The binder covers a patch of strands and loops rich in valine, threonine, alanine and glycine on an endospore appendages core domain-containing protein from Bacillaceae. It is an antibody Fv. All structures and outcomes described here come from computation, and none is a measurement.

Target sequence: MCNSGCNTCCSPAQFFQEKICGNYVGTGTVVQVWSAPAGSYISGTFEIFNPTSNTALATGTVTPSGTITPSPGDSASISLNSPTTSFSINAAAGDTGTFCITLYKRIVA

Starting design: VH: EVQLVESGGGLVQPGGSLRLSCAASGFTDEYSQNHWVRQAPGKGLEWVASIDEEYGSTSYADSVKGRFTISADTSKNTAYLQMNSLRAEDTAVYYCARLTVEYDDDSGRRKLDIYWGQGTLVTVSS VL: DIQMTQSPSSLSASVGDRVTITCRASQSIDIYLAWYQQKPGKAPKLLIYSTSTLASGVPSRFSGSRSGTDFTLTISSLQPEDFATYYCQQGYNLGTFGQGTKVEIK

Predicted structure:
């Protein structure tokens, strides 16, 4: 069904939003926390929350490109208008926090 | 009492394969990673591979990428290193290491520890 | 890839001496550096992680510090059990070790 301002009877383009949140435990090594086959999603937003109790920057890396580095007590996000295939996090040993990934994919219609 | 026991080392010809095992017991950690670190006779330490317990993410040193595969069976508390296309330069003592992160009640913070096995010798010679 | 350069490659010292070992990273690794001790025929032992945090059971005579990409392990008063080889390891991306520093009795 077309919404306001549409004079033709058509369905709006359909997109699924998928949101994936999880915890990270820092070890001082890079850990891939999410991946998907190429072309699975058309865009996404990647977020890291770095609590005040942590000791160092957390680093989030999006494939093929994109980096976020929130300081302790901060959060950071990056939104990408191109396909993404993985997200990785590195945090100092003993630091913990949360991440969220919001992804969009087109339904065939 | 925590323990790591490596097995599977031995003598093998170049081009051959071996599978190392690292059995863990007594661990109650909140989070862990399994690592393999090797040391050629008379040489320093070289990190080989790692696998993350929670996400199964693997990483490899360039010197072994494409030839070695790390895996873990959490139901058996065992990590494995499948070594294919072995070369003379792969001759070393292979240590299994378990990196753990646990909440420490005394300090109120999470602490990192690393536990090591005894090492298993792999000799690649013709 | 990140290279870790240790210096010196070996040193001789007496019991009670202050010993300093340096590890330099080829690029920034923030605080993600660990120090290990290894005695002949034994597996390595973690001494310090996150630049300056002592691992469980490690004596307070061991300390770690950082200046930019230069990291230092200091033993304030060398003991007989401290004669060993010491390695640094970066954890920023891959777990690259330095080449090691052998501490020998003078």
């Amino acid at each position: 069904m077309c919404n306001s301002g549409c004079n033709t009877c058509c369905s709006p383009a359909q997109f699924f939003q998928e949101k994936i949140c999880g915890n990270y435990v820092g070890t001082g090594t890079v850990v891939q926390v999410w991946s998907a086959p190429a072309g699975s999603y058309i865009s996404g937003t990647f977020e890291i929350f770095n609590p005040t109790s942590n000791t160092a920057l957390a680093t989030g890396t999006v494939t093929p490109s994109g980096t976020i580095t929130p300081s302790p007590g901060d959060s950071a996000s990056i939104s990408l208008n191109s396909p993404t295939t993985s997200f990785s996090i590195n945090a100092a040993a003993g630091d913990t926090g949360t991440f969220c990934i919001t992804l969009y994919k087109r339904i065939v219609a | 009492e925590v323990q790591l026991v490596e097995s599977g080392g031995g003598l093998v010809q170049p081009g051959g394969s071996l599978r190392l095992s690292c059995a863990a017991s007594g661990f109650t950690d909140e989070y862990s990673q399994n690592h393999w670190v090797r040391q050629a006779p008379g040489k320093g330490l070289e990190w080989v591979a790692s696998i993350d317990e929670e996400y199964g993410s693997t990483s490899y040193a360039d010197s072994v990428k494409g030839r070695f595969t790390i895996s873990a069976d959490t139901s058996k508390n065992t990590a494995y290193l499948q070594m294919n296309s072995l070369r003379a330069e792969d001759t070393a003592v292979y240590y299994c290491a378990r990196l753990t992160v646990e909440y420490d009640d005394d300090s109120g913070r999470r602490k990192l520890d690393i536990y090591w096995g005894q090492g298993t010798l792999v000799t690649v010679s013709s | 890839d990140i290279q870790m350069t240790q210096s010196p490659s070996s040193l001789s010292a007496s019991v009670g001496d202050r010993v300093t070992i340096t590890c330099r990273a080829s690029q920034s690794i923030d605080i993600y550096l660990a120090w290990y001790q290894q005695k002949p025929g034994k597996a390595p032992k973690l001494l310090i992680y996150s630049t300056s945090t002592l691992a469980s059971g490690v004596p307070s005579r061991f300390s770690g510090s950082r200046s930019g990409t230069d990291f230092t392990l200091t033993i304030s008063s060398l003991q007989p059990e401290d004669f060993a080889t010491y390695y640094c390891q970066q954890g920023y991306n891959l777990g690259t070790f330095g080449q090691g520093t052998k501490v020998e009795i003078k």

Binder residues carry the prefix H: (heavy) or L: (light) and are numbered sequentially along each chain; target residues have no prefix. Each mutation is made in, and compared with, the best design so far, called the template.

## Trial 1: L:Ile31

Valine in place of L:Ile31 leaves the modelled interaction about the same. In CDR-L1, isoleucine rests against Ala56 and Ala92, which the shorter valine only grazes. That packing appears to contribute little, and the template keeps isoleucine.

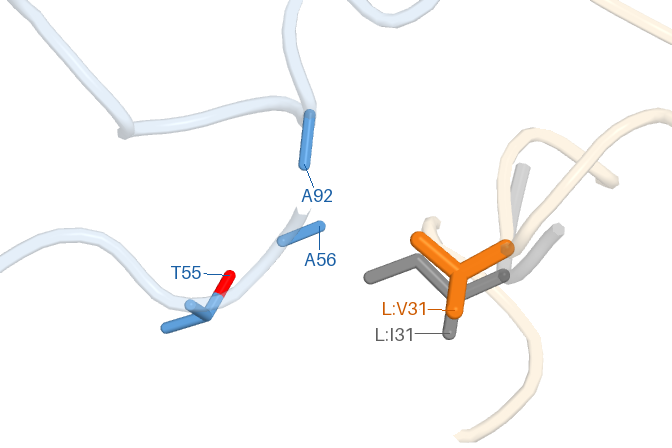
Valine (orange) in place of L:Ile31 (gray), with target residues Thr55, Ala56 and Ala92 (blue). Throughout, dashed lines are the polar contacts of just the one model drawn; the discussion ignores those that don't recur across predictions.

## Trial 2: L:Asn93

Glycine in place of L:Asn93 is computed to be neutral. This CDR-L3 asparagine merely brushes Val30 and Asn90, so little seems lost when glycine makes no lasting contact.

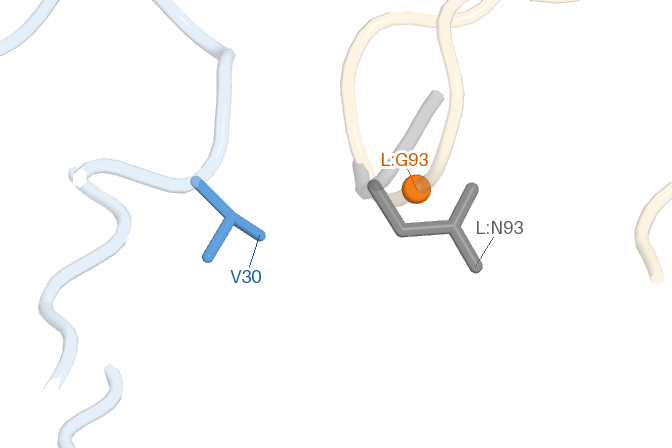
Glycine in place of L:Asn93, near Val30.

## Trial 3: H:Ser57

With tryptophan in place of H:Ser57, the predicted effect is negative. The CDR-H2 serine lies against Gln32 and hydrogen-bonds to its backbone. Tryptophan cannot be placed reliably, so crowding by its large ring is only a possible explanation.

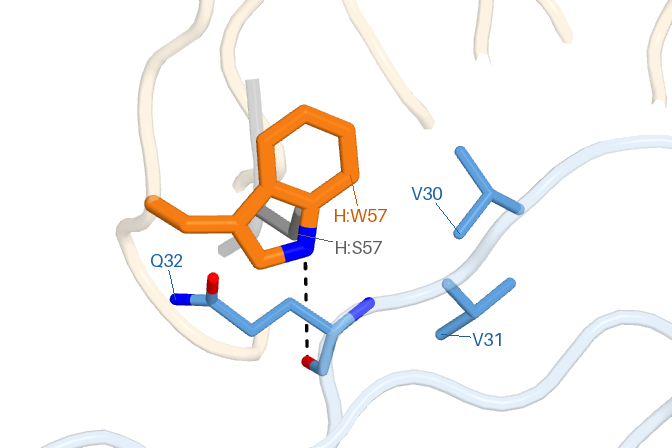
Tryptophan in place of H:Ser57, with Val30, Val31 and Gln32.

## Trial 4: H:Leu112

Isoleucine in place of H:Leu112 is comparable by the score. From CDR-H3, leucine reaches both Thr27 and Ala93, whereas its isomer keeps only Ala93. A new hydrogen bond from L:Tyr32 to the Asn90 backbone may compensate.

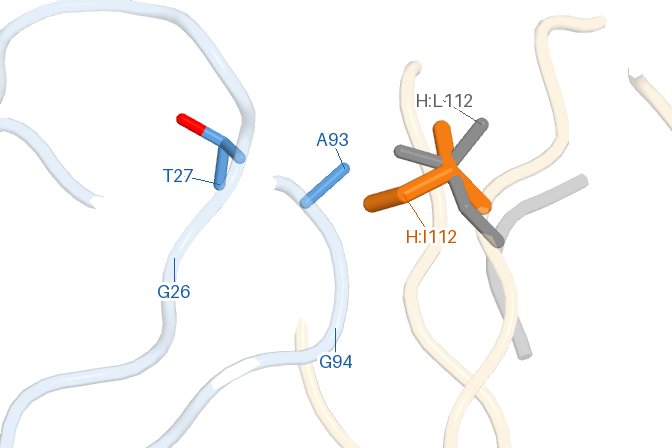
Isoleucine in place of H:Leu112, with Thr27 and Ala93.

## Trial 5: H:Ser57

Asparagine in place of H:Ser57 is computed to be unfavorable. It preserves serine's contacts and even adds a hydrogen bond to Gln32, but H:Asp52 loses its packing against Val31, and L:Tyr32 its bond to the Ala92 backbone. Both larger replacements fare worse, suggesting that this site suits a small residue.

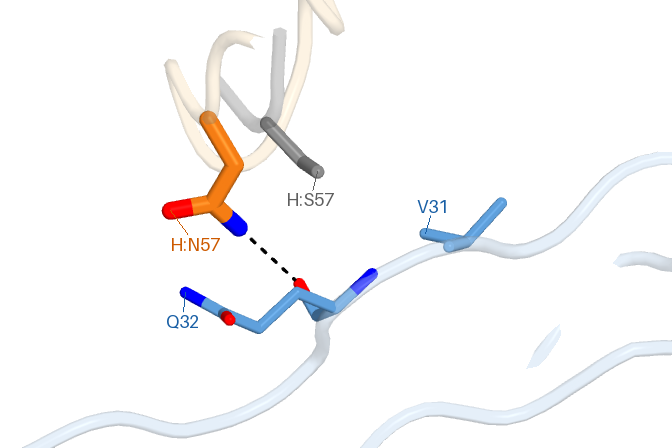
Asparagine in place of H:Ser57, beside Val31 and Gln32.

## Trial 6: H:Gln33

Aspartate in place of H:Gln33 makes little predicted difference. Either CDR-H1 residue hydrogen-bonds to Thr27 and Thr29. With the shorter aspartate, Thr27 loses its packing against this position, H:Leu99 and H:Leu112, while H:Ser57 gains contact with Val31. The retained bonds may matter more than the packing.

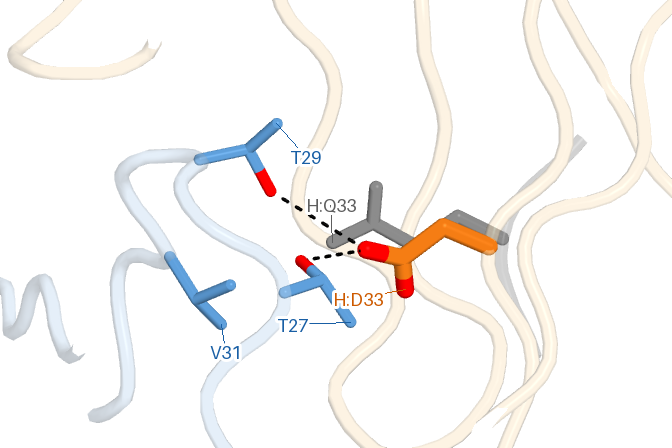
Aspartate in place of H:Gln33, with Thr27, Thr29 and Val31.

## Trial 7: L:Asn93

With tyrosine in place of L:Asn93, the modelled interaction holds steady. Asparagine skims Val30 and Asn90, and the ring skims only Val30. Together with the glycine result, this suggests a peripheral position.

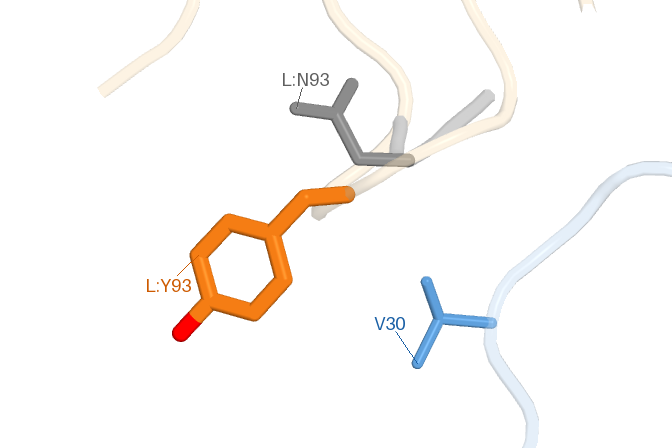
Tyrosine in place of L:Asn93, near Val30.

## Trial 8: H:Tyr55

Phenylalanine in place of H:Tyr55 is about level by the score, so the starting design remains the template. Without its hydroxyl, the CDR-H2 ring loses a hydrogen bond to the Asn23 backbone, but stays against Val33 and Phe99 and adds Val31. The light chain gains bonds to the Val30 and Asn90 backbones while losing contacts with Ala56 and Ala92, changes that may offset one another.

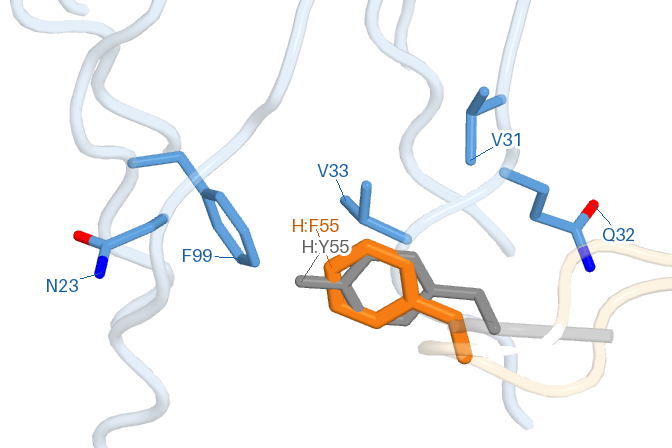
Phenylalanine in place of H:Tyr55, with Asn23, Val31, Val33 and Phe99.

## Trial 9: L:Tyr92

With aspartate in place of L:Tyr92, the predicted effect is positive, and the mutation enters the template. The tyrosine's backbone in CDR-L3 hydrogen-bonds to Asn90; aspartate only grazes Gly28, Val30 and Asn90. Neighbouring L:Gly91 gains a backbone-to-backbone bond with Val30, while H:Gln33 loses packing against Thr27, L:Ile31 against Ala56, and L:Tyr32 its bond to Ala92.

The smaller residue may let the loop settle better. However, the Val30 bond also appears in trial 8 without net benefit, so the contacts do not fully explain the gain.

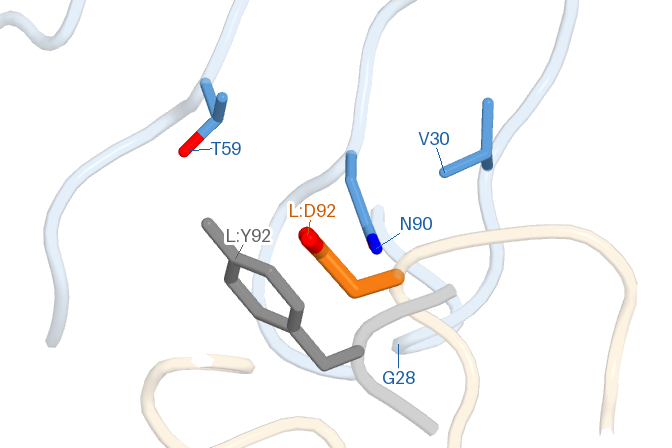
Aspartate in place of L:Tyr92, with Gly28, Val30 and Asn90.

## Trial 10: H:Arg110

Tyrosine in place of H:Arg110 is inferior by the score, and arginine stays. Both CDR-H3 residues lie against Gly94 and Thr96, and the light chain even gains packing at Ala56 and Ala92. The contacts leave this loss unexplained.

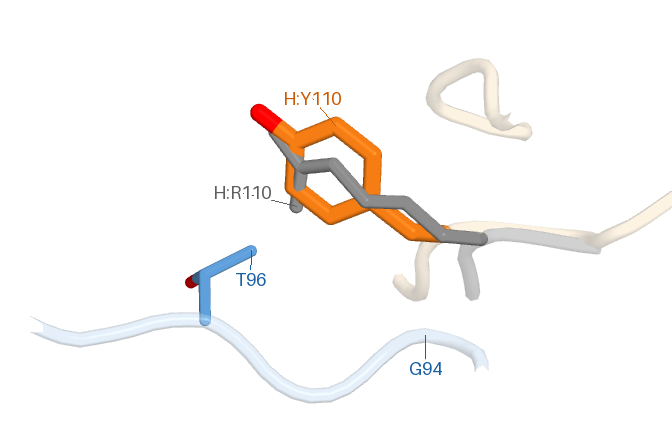
Tyrosine in place of H:Arg110, beside Gly94 and Thr96.

## Trial 11: L:Asp30

With tyrosine in place of L:Asp30, the modelled interaction gets much stronger, and this design becomes the template. The CDR-L1 aspartate hardly reaches Leu57, whereas tyrosine settles against Ala56 and Leu57 and hydrogen-bonds to the Leu57 backbone. With no other contacts changing, the gain plausibly comes from covering nonpolar loop surface while satisfying a backbone polar group.

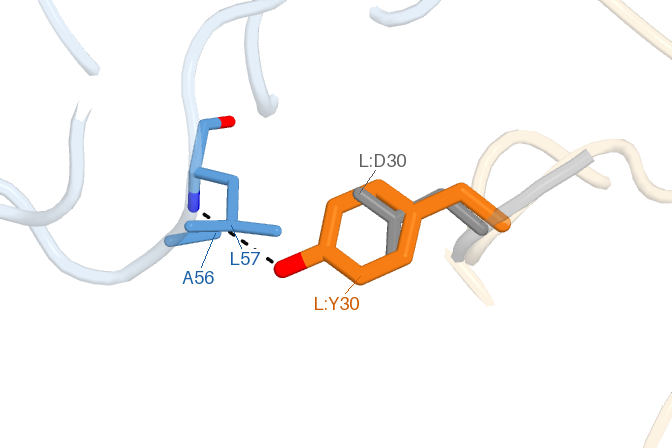
Tyrosine in place of L:Asp30, with Ala56 and Leu57.

## Trial 12: L:Gly91

Arginine in place of L:Gly91 is computed to be highly unfavorable. The glycine backbone hydrogen-bonds to Asn90 and to the backbone of Val30. Arginine gives up both bonds to pack against and bond with Thr29, which loses its bond to H:Gln33. A long side chain probably prevents the close approach that glycine allows.

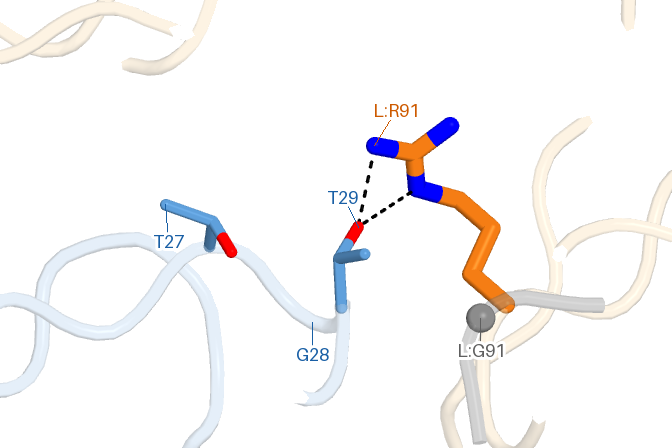
Arginine in place of L:Gly91, with Thr27, Gly28 and Thr29.

## Trial 13: L:Tyr32

Phenylalanine in place of L:Tyr32 has a neutral predicted effect, and tyrosine is retained. The hydrogen bond to the Asn90 backbone disappears, but the CDR-L1 ring still meets Gly28, Asn90 and Ala91 and adds Ala92. As at H:Tyr55, the hydroxyl seems dispensable.

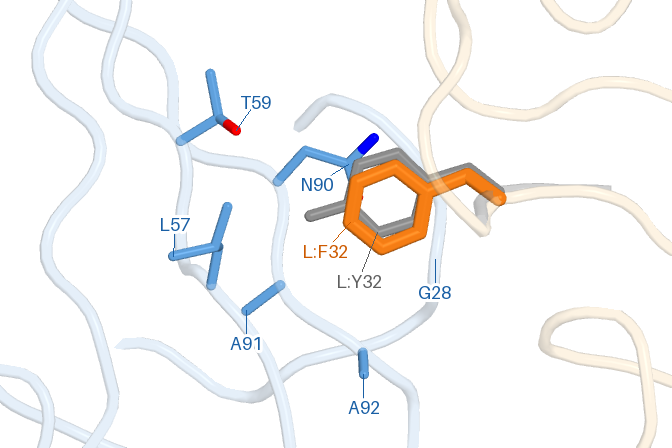
Phenylalanine in place of L:Tyr32, with Gly28, Asn90, Ala91 and Ala92.

## Trial 14: L:Tyr30

With arginine in place of L:Tyr30, the modelled interaction gets weaker. The packing and backbone bond at Ala56 and Leu57 give way to glancing contacts with Thr59, Thr67 and Thr69. New contacts from L:Tyr32 to Thr59 and from L:Ser50 to the Ala93 backbone apparently cannot compensate. Neither charged residue tried here engages the loop as tyrosine does.

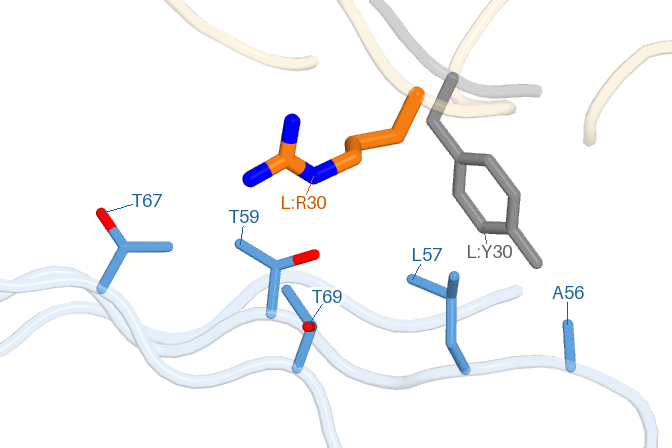
Arginine in place of L:Tyr30, with Ala56, Leu57, Thr59, Thr67 and Thr69.

## The resulting design

The best design carries aspartate in place of L:Tyr92 and tyrosine in place of L:Asp30. It is far superior to the start by the score, and its interface is predicted with confidence.

Final design: VH: EVQLVESGGGLVQPGGSLRLSCAASGFTDEYSQNHWVRQAPGKGLEWVASIDEEYGSTSYADSVKGRFTISADTSKNTAYLQMNSLRAEDTAVYYCARLTVEYDDDSGRRKLDIYWGQGTLVTVSS VL: DIQMTQSPSSLSASVGDRVTITCRASQSIYIYLAWYQQKPGKAPKLLIYSTSTLASGVPSRFSGSRSGTDFTLTISSLQPEDFATYYCQQGDNLGTFGQGTKVEIK

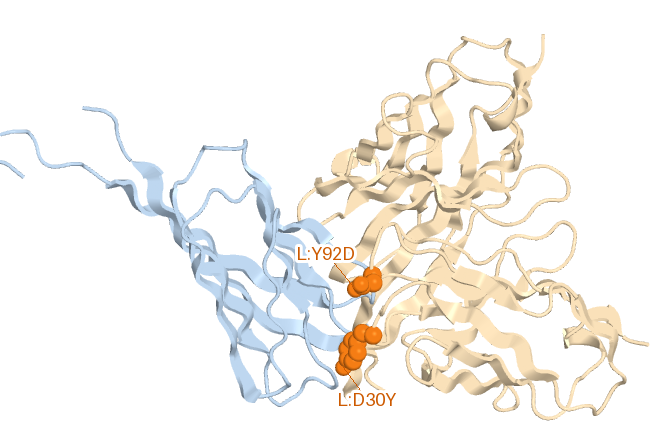
The final complex, with the target pale blue, the binder pale orange and the mutated side chains as orange spheres.

The predictions favor aromatic rings laid over this target's nonpolar patches: tyrosine at L:30 against Ala56 and Leu57, and either tyrosine or phenylalanine at L:32 (against Gly28, Asn90 and Ala91) and H:55 (against Val33 and Phe99). Near the target backbone they favor small residues, namely glycine at L:91 and serine at H:57. They prefer aspartate to tyrosine at L:92 and arginine to tyrosine at H:110, while glutamine or aspartate at H:33 supplies hydrogen bonds to Thr27 and Thr29.

Conservative changes at L:31 and H:112, and quite different residues at L:93, are computed to matter little. The changes to avoid, on these predictions, are trading the ring at L:30 for a charged side chain and adding bulk at L:91 or H:57, even when the larger residue offers a new hydrogen bond.